# Substitutions in a minibinder against a DUF86 domain-containing protein

The target is a DUF86 domain-containing protein from Alphaproteobacteria.

Target sequence: MPSLSSDREYDACEDIVTNAEAALRFTAAMTFAAFEADLLTQYAVVRCLEIISEASRRLTAETKARHPGIPWRDMADAGNLYRHAYHRVSLDIVWKTVHDQLNPITAVCRVELSRPQAP

Starting binder: NEALKRFYERQLKKISRKMDRVYLGIFAVHRDKSLSEAEKKRKIAALEAKKAALWKQYDFVRDLLDAVS

In silico complex, binder last:
Amino acid sequence: MPSLSSDREYDACEDIVTNAEAALRFTAAMTFAAFEADLLTQYAVVRCLEIISEASRRLTAETKARHPGIPWRDMADAGNLYRHAYHRVSLDIVWKTVHDQLNPITAVCRVELSRPQAP
Amino acid sequence: NEALKRFYERQLKKISRKMDRVYLGIFAVHRDKSLSEAEKKRKIAALEAKKAALWKQYDFVRDLLDAVS
């Protein structure tokens, strides 16, 4: 198999970076109280997190093993929370994810995107 | 095989764009001043059900892509 499984993992890393940066931008000037009152921002952020969670599932075990500080299983499992119509989204978990997890995973994905690999 | 992988990748992108449109629909429902809270709740529930169905389609196509990759 190719190193960064060529296009698939490359696309996953790009999806993670793009959507993590968007979610950070959407919330950059907000307090948590403002976020709780802004349903439109909440839906935009949750959509970004759905995409990030799915993209993280497309990364191979080898890639994830290079970055053990990222809670890959928790990120993948959180996607189920975002997808279900029946489940209430925990806004404090969403907020913590944005502010605690998105910068580290962006940095990891930029490292992976800089590796020599197939187009 | 590469053509088939690209086909499945395109299908995943199409499904993702449909998910984006569902979110835009939810956004529009919240902005619609003509809707009661009960109407908004009903319309949101229908849109969230559509989102769940799209995720099932996404997962199916992703599994097909995995099988040919």

Every structure and binding outcome described here comes from a prediction model, and none has been measured.

1. What happens with Met19→Ile, in the binder's first helix, where methionine rests against the target's Arg47? Computed binding goes up sharply, and this mutant becomes the current lead. Isoleucine meets the same arginine, while the binder's Arg62 loses its salt bridge to target Glu54. The contacts do not explain so large a gain, though a stiffer, branched side chain may pay less to settle into place.

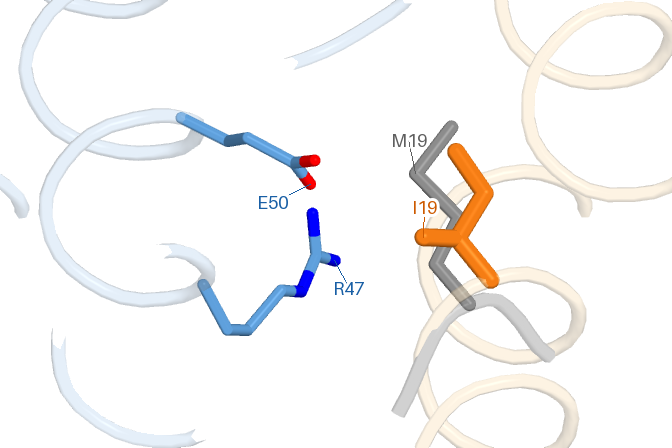
Met19→Ile, with the old side chain in gray, the new one in orange, and target Arg47 and Glu50 in blue. Each close-up shows one of several predicted models, with close polar atoms joined by dashes; the description keeps to bonds found in a majority of the models.

2. How does Arg31→Met fare, given that this first-helix arginine only grazes the target's Leu40? The mutant is inferior by the score and is set aside. Methionine finds no lasting contact with the target. So faint a lost contact hardly explains the drop, and arginine's charge may also matter here.

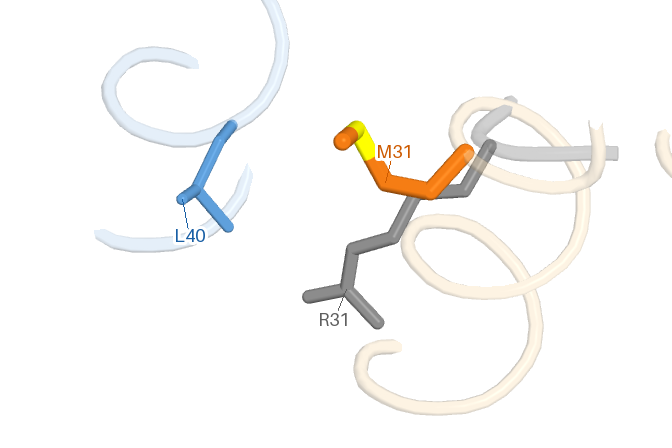
Arg31→Met beside target Leu40.

3. Phe27, on the binder's first helix, lies against the target's Leu40, Tyr43 and Ala44, so what follows from Phe27→Lys? By the model, the mutant is far less likely to bind, and the current lead stays. The binder can no longer be placed reliably, leaving no new contacts to read. Probably this largely nonpolar patch suits a broad ring and cannot compensate for burying a charge.

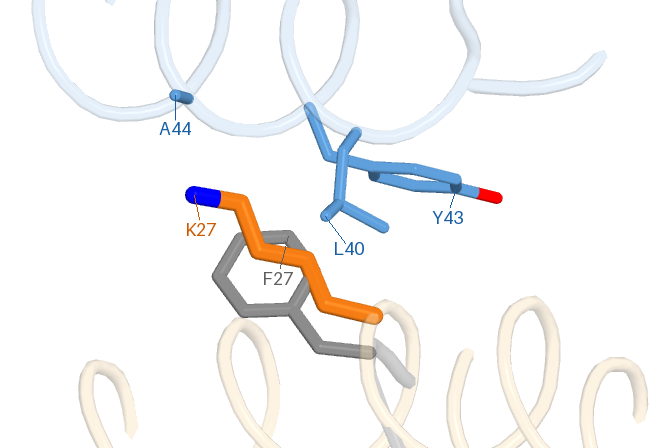
Phe27→Lys, laid onto the earlier design's pose, with target Leu40, Tyr43 and Ala44.

4. What about Glu48→His in the second helix, where glutamate hydrogen-bonds to the target's Tyr43 and leans on its Tyr86? This mutant underperforms in silico and is not kept. Histidine retains both interactions and adds packing against Tyr43, but the binder's Lys51 comes away from target Arg83. The ring may disturb the fit nearby, so an extra local contact need not be a net gain.

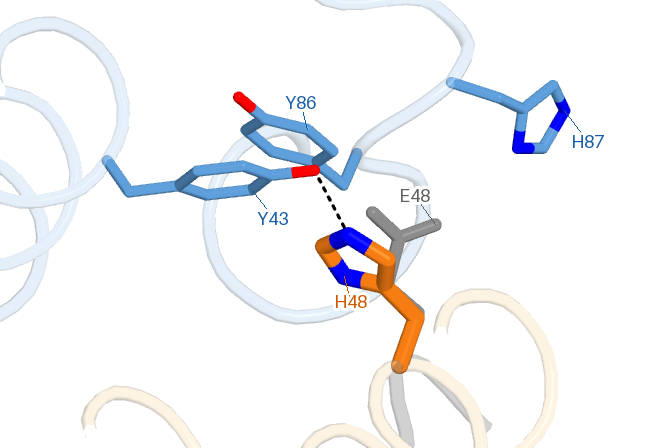
Glu48→His with target Tyr43, Tyr86 and His87.

5. The binder's Tyr23, in the first helix, nestles among target Tyr43, Arg47 and Glu50 and hydrogen-bonds to that glutamate. What does Tyr23→Gln do? Computed binding falls steeply, and the substitution is dropped. The model finds no dependable arrangement for the complex. Glutamine can also donate a hydrogen bond, which suggests that the ring's reach and flat packing surface are what this position needs.

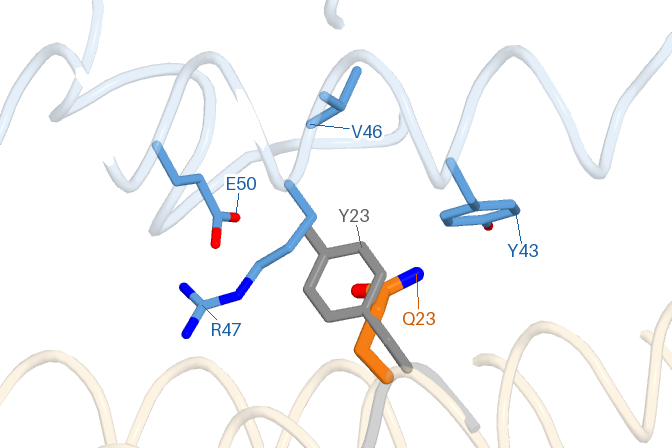
Tyr23→Gln, laid onto the earlier design's pose, with target Tyr43, Val46, Arg47 and Glu50.

6. What comes of Lys5→Ile, early in the first helix, where lysine has no regular partner on the target? The mutant is superior by the score and takes over as the current lead. Isoleucine now sits against the target's Leu4. The likely benefit is a small hydrophobic contact, which a charged, flexible lysine is less suited to make.

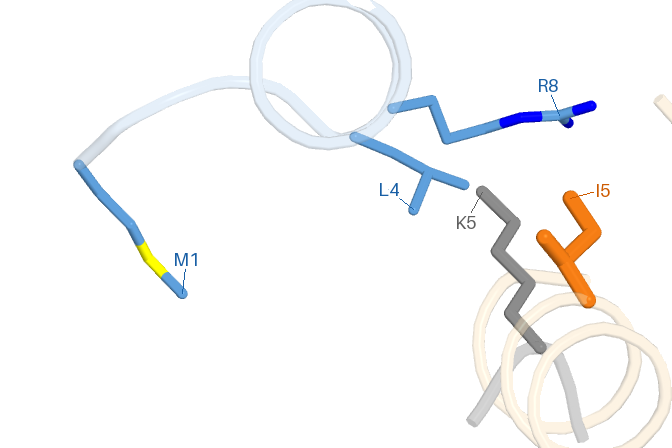
Lys5→Ile with target Met1, Leu4 and Arg8.

7. Arg62, on the binder's second helix, forms a salt bridge with target Glu54 in the current lead, but also lies near the like charges of target Arg57 and Arg83. Which way does Arg62→Glu tip the balance? Computed binding goes down, so arginine stays. Glutamate pairs with Arg57 but now faces the negative Glu54, while the binder's Glu2 gains a contact with target Leu4. Pairing with Glu54 appears to be the more valuable option.

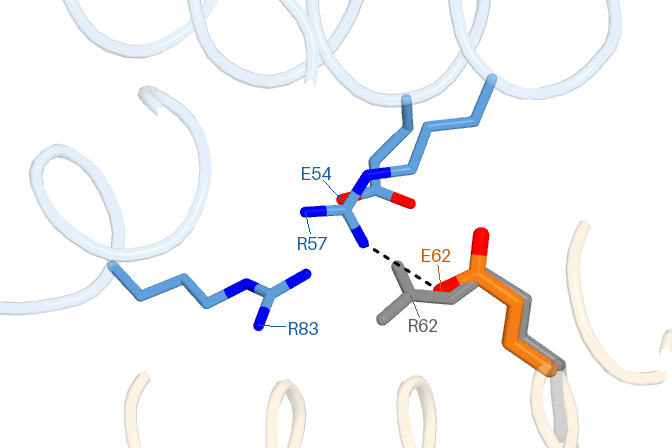
Arg62→Glu with target Glu54, Arg57 and Arg83.

8. And Arg62→Met, which removes the charge behind both the attraction to target Glu54 and the repulsion from the target's arginines? By the model, this mutant is less likely to bind than the current lead, and it is discarded. Methionine only brushes target Arg8, Glu54 and Arg58, and the binder's Asp59 switches its salt bridge from target Arg83 to Arg57. Both substitutions at position 62 give up the bridge to Glu54, a plausible common cause.

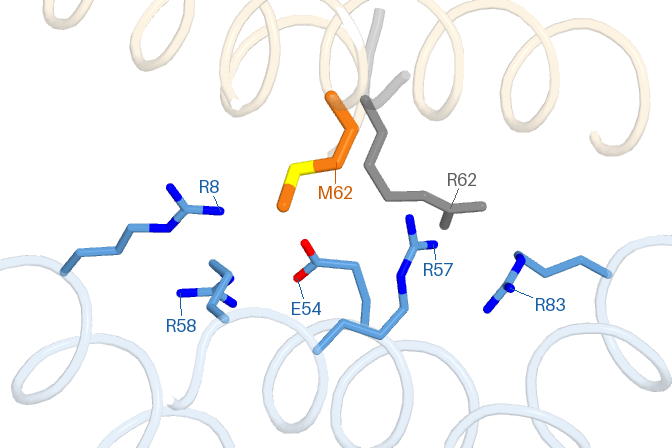
Arg62→Met with target Arg8, Glu54, Arg57, Arg58 and Arg83.

9. Back on the first helix, what is the effect of Ile19→Ala, where isoleucine presses on the target's Arg47? The mutant is far inferior by the score, and isoleucine is retained. Alanine makes no sustained contact, and the binder shifts. Its Tyr23 loses both packing and hydrogen bonding with target Glu50, and its Phe27 leaves target Ala44, while its Tyr58 and Asp59 pick up target Arg83 and His84, respectively. Bulk at position 19 seems to hold the helix in register, with isoleucine's shape serving better than methionine's.

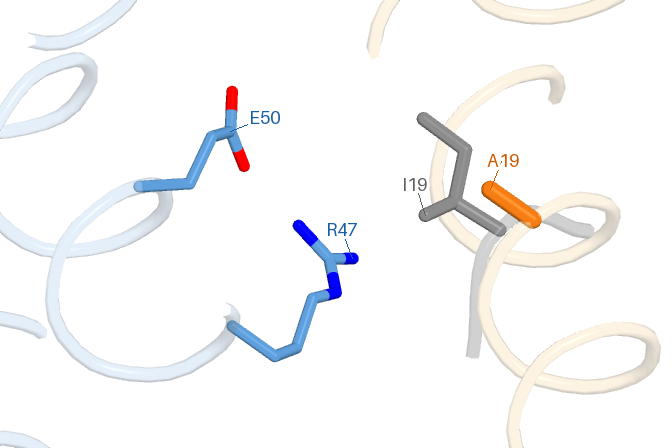
Ile19→Ala with target Arg47 and Glu50.

10. Asp66, late in the binder's second helix, has no stable target contact in the current lead, so what might Asp66→Trp bring? It underperforms in silico and is left behind. Tryptophan does lie against target Arg57, so the new contact does not account for the result. Perhaps a negative charge is more useful near this arginine-rich surface than a large, partly exposed ring.

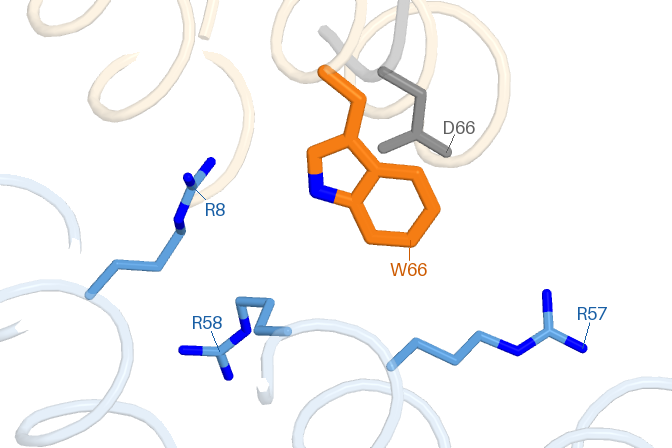
Asp66→Trp with target Arg8, Arg57 and Arg58.

11. Where does Tyr58→Glu take the design, when this second-helix tyrosine both rests on and hydrogen-bonds to target Glu54? Computed binding goes down a long way, and the current lead is unchanged. Glutamate bridges to target Arg83 but puts its negative charge beside Glu54. The binder also loses the packing of Tyr23 and the salt bridge of Lys51, both with target Glu50, and the packing of Arg31 on target Leu40. Repulsion and the missing ring probably loosen the wider interface.

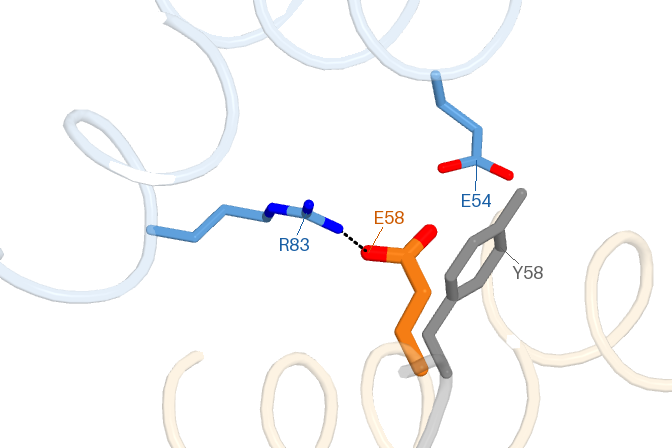
Tyr58→Glu with target Glu54 and Arg83.

12. How does Asp66→Tyr compare, placing a smaller, hydroxyl-bearing ring where the binder's aspartate has no settled partner? The mutant is inferior to the current lead by the score, so aspartate remains. Tyrosine merely skims target Arg57 and Arg58. Both aromatic substitutions remove the acid, consistent with a longer-range electrostatic role for Asp66.

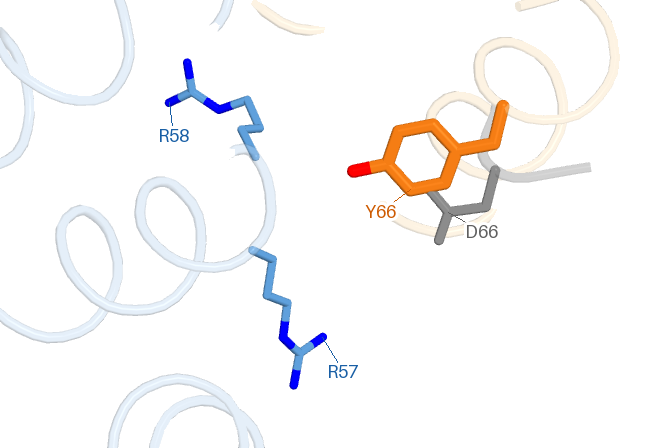
Asp66→Tyr with target Arg57 and Arg58.

13. What should we expect from Arg6→Ile, at a first-helix position with no persistent target contact? Computed binding is about the same, and the substitution is not carried forward. Isoleucine likewise finds no partner, although the binder's Glu48 gains packing against target Tyr43. Unlike neighboring position 5, this one seems to offer a hydrophobic side chain nothing to cover.

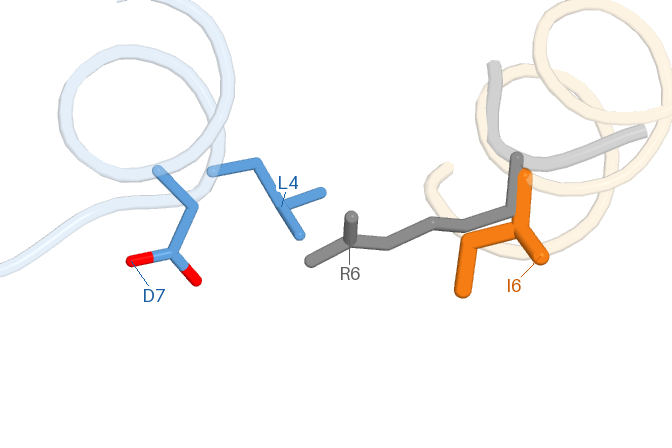
Arg6→Ile with target Leu4 and Asp7.

14. His30, on the binder's first helix, sits against target Leu39 and Leu40. How does His30→Leu turn out? It outperforms the current lead in silico and replaces it. Leucine keeps both contacts and also reaches target Tyr43, against which the binder's Glu48 now packs too. A fully nonpolar side chain presumably matches this greasy patch better than a polar imidazole does.

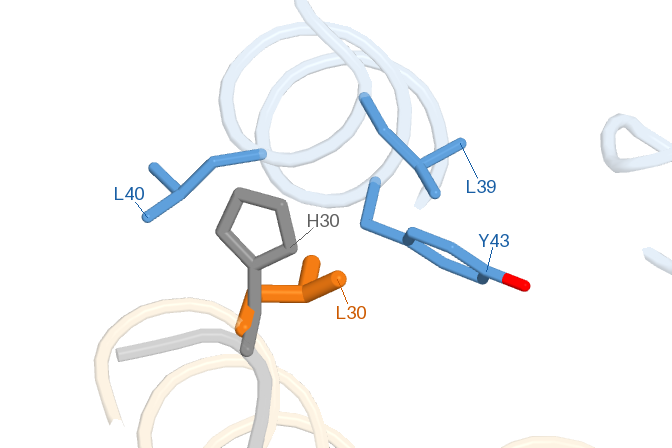
His30→Leu with target Leu39, Leu40 and Tyr43.

15. Next door, the binder's Arg31 now rests on target Leu40, so what does Arg31→Phe yield? The model makes this mutant less likely to bind, and it is not adopted. Phenylalanine touches the same leucine, so the contacts leave the decline unexplained. Since methionine also fared worse here, the position may be exposed enough to water to prefer a charged tip.

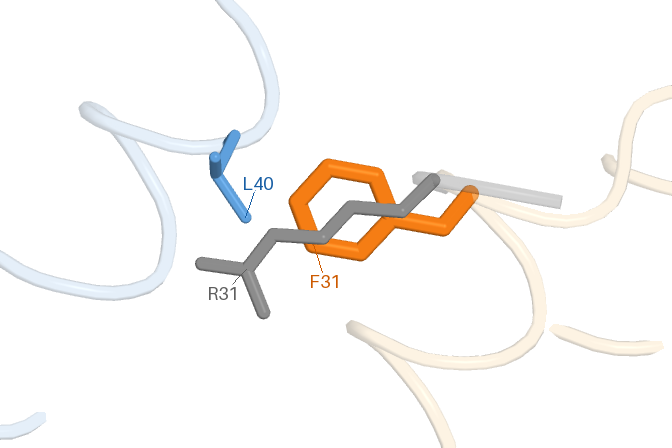
Arg31→Phe beside target Leu40.

16. What does the model make of Arg6→Pro, replacing a first-helix arginine that has no regular hold on the target? The mutant is about level by the score, and the current lead stands. Proline makes no lasting contact either. It usually disrupts helices, but may be tolerated this close to the start of the chain.

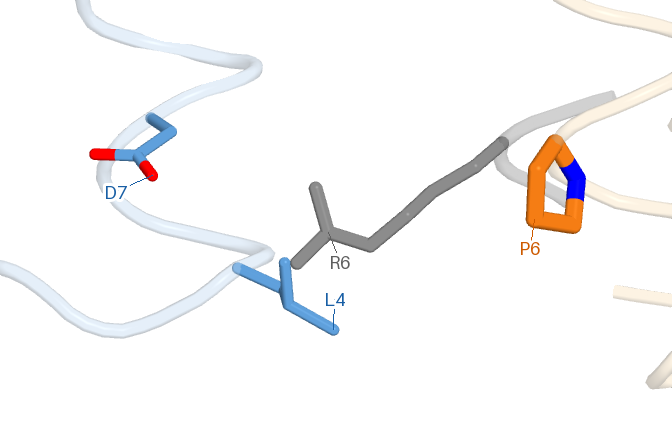
Arg6→Pro with target Leu4 and Asp7.

17. What of Ser69→Thr, in the loop at the binder's C-terminus, where serine lightly touches target Arg8? The two designs perform about equally in silico, and serine is kept. Threonine has no consistent target contact, which suggests that the original touch contributes little.

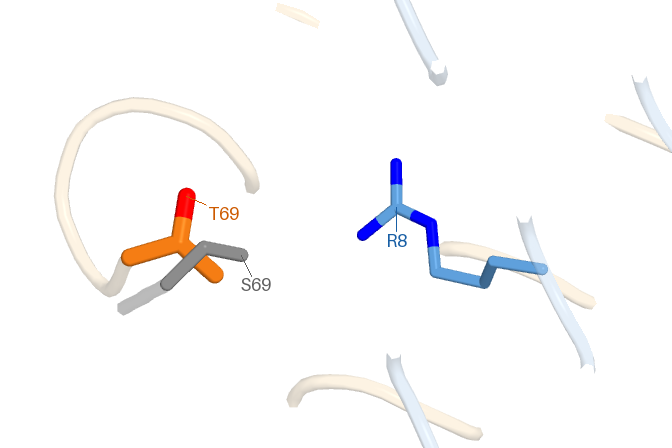
Ser69→Thr beside target Arg8.

The best design overall is mutant 14, which carries Met19→Ile, Lys5→Ile and His30→Leu. It is far superior to the starting binder by the score, and its interface is predicted with confidence.

Its sequence: NEALIRFYERQLKKISRKIDRVYLGIFAVLRDKSLSEAEKKRKIAALEAKKAALWKQYDFVRDLLDAVS

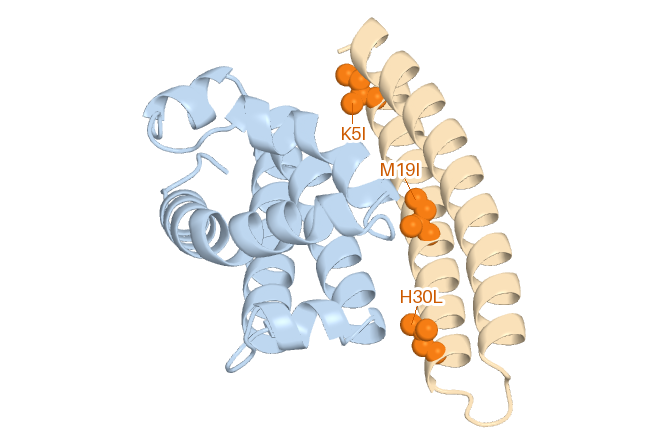
The whole final complex, with the target in pale blue, the binder in pale orange, and the side chains that differ from the start as orange spheres.

What, then, does this target want from a binder? Along the first helix, the predictions favor aromatic rings at the center and branched hydrophobic side chains around them. The binder's Tyr23 fits among target Tyr43, Arg47 and Glu50, while its Phe27 and Leu30 together cover target Leu39, Leu40, Tyr43 and Ala44. Binder Ile19 supports target Arg47, which is also held by the binder's Ser16 and Asp20, neither of them varied here. Binder Ile5 adds a nonpolar contact with target Leu4.

Along the second helix, the predictions favor Tyr58 and a positive Arg62 facing target Glu54, and Glu48 beside target Tyr43 and Tyr86. The binder's Lys51 and Asp59 form modelled salt bridges with target Glu50 and Arg83, respectively, though no mutant tests them directly.

The predictions argue against trading the binder's rings at 23, 27 or 58 for flexible polar or charged side chains, shrinking position 19, putting histidine at 48, or setting an acid next to target Glu54. They also favor keeping the charges at binder positions 31, 62 and 66 over the nonpolar or aromatic replacements tried. Binder positions 6 and 69 accept the tested substitutions with little change in computed binding.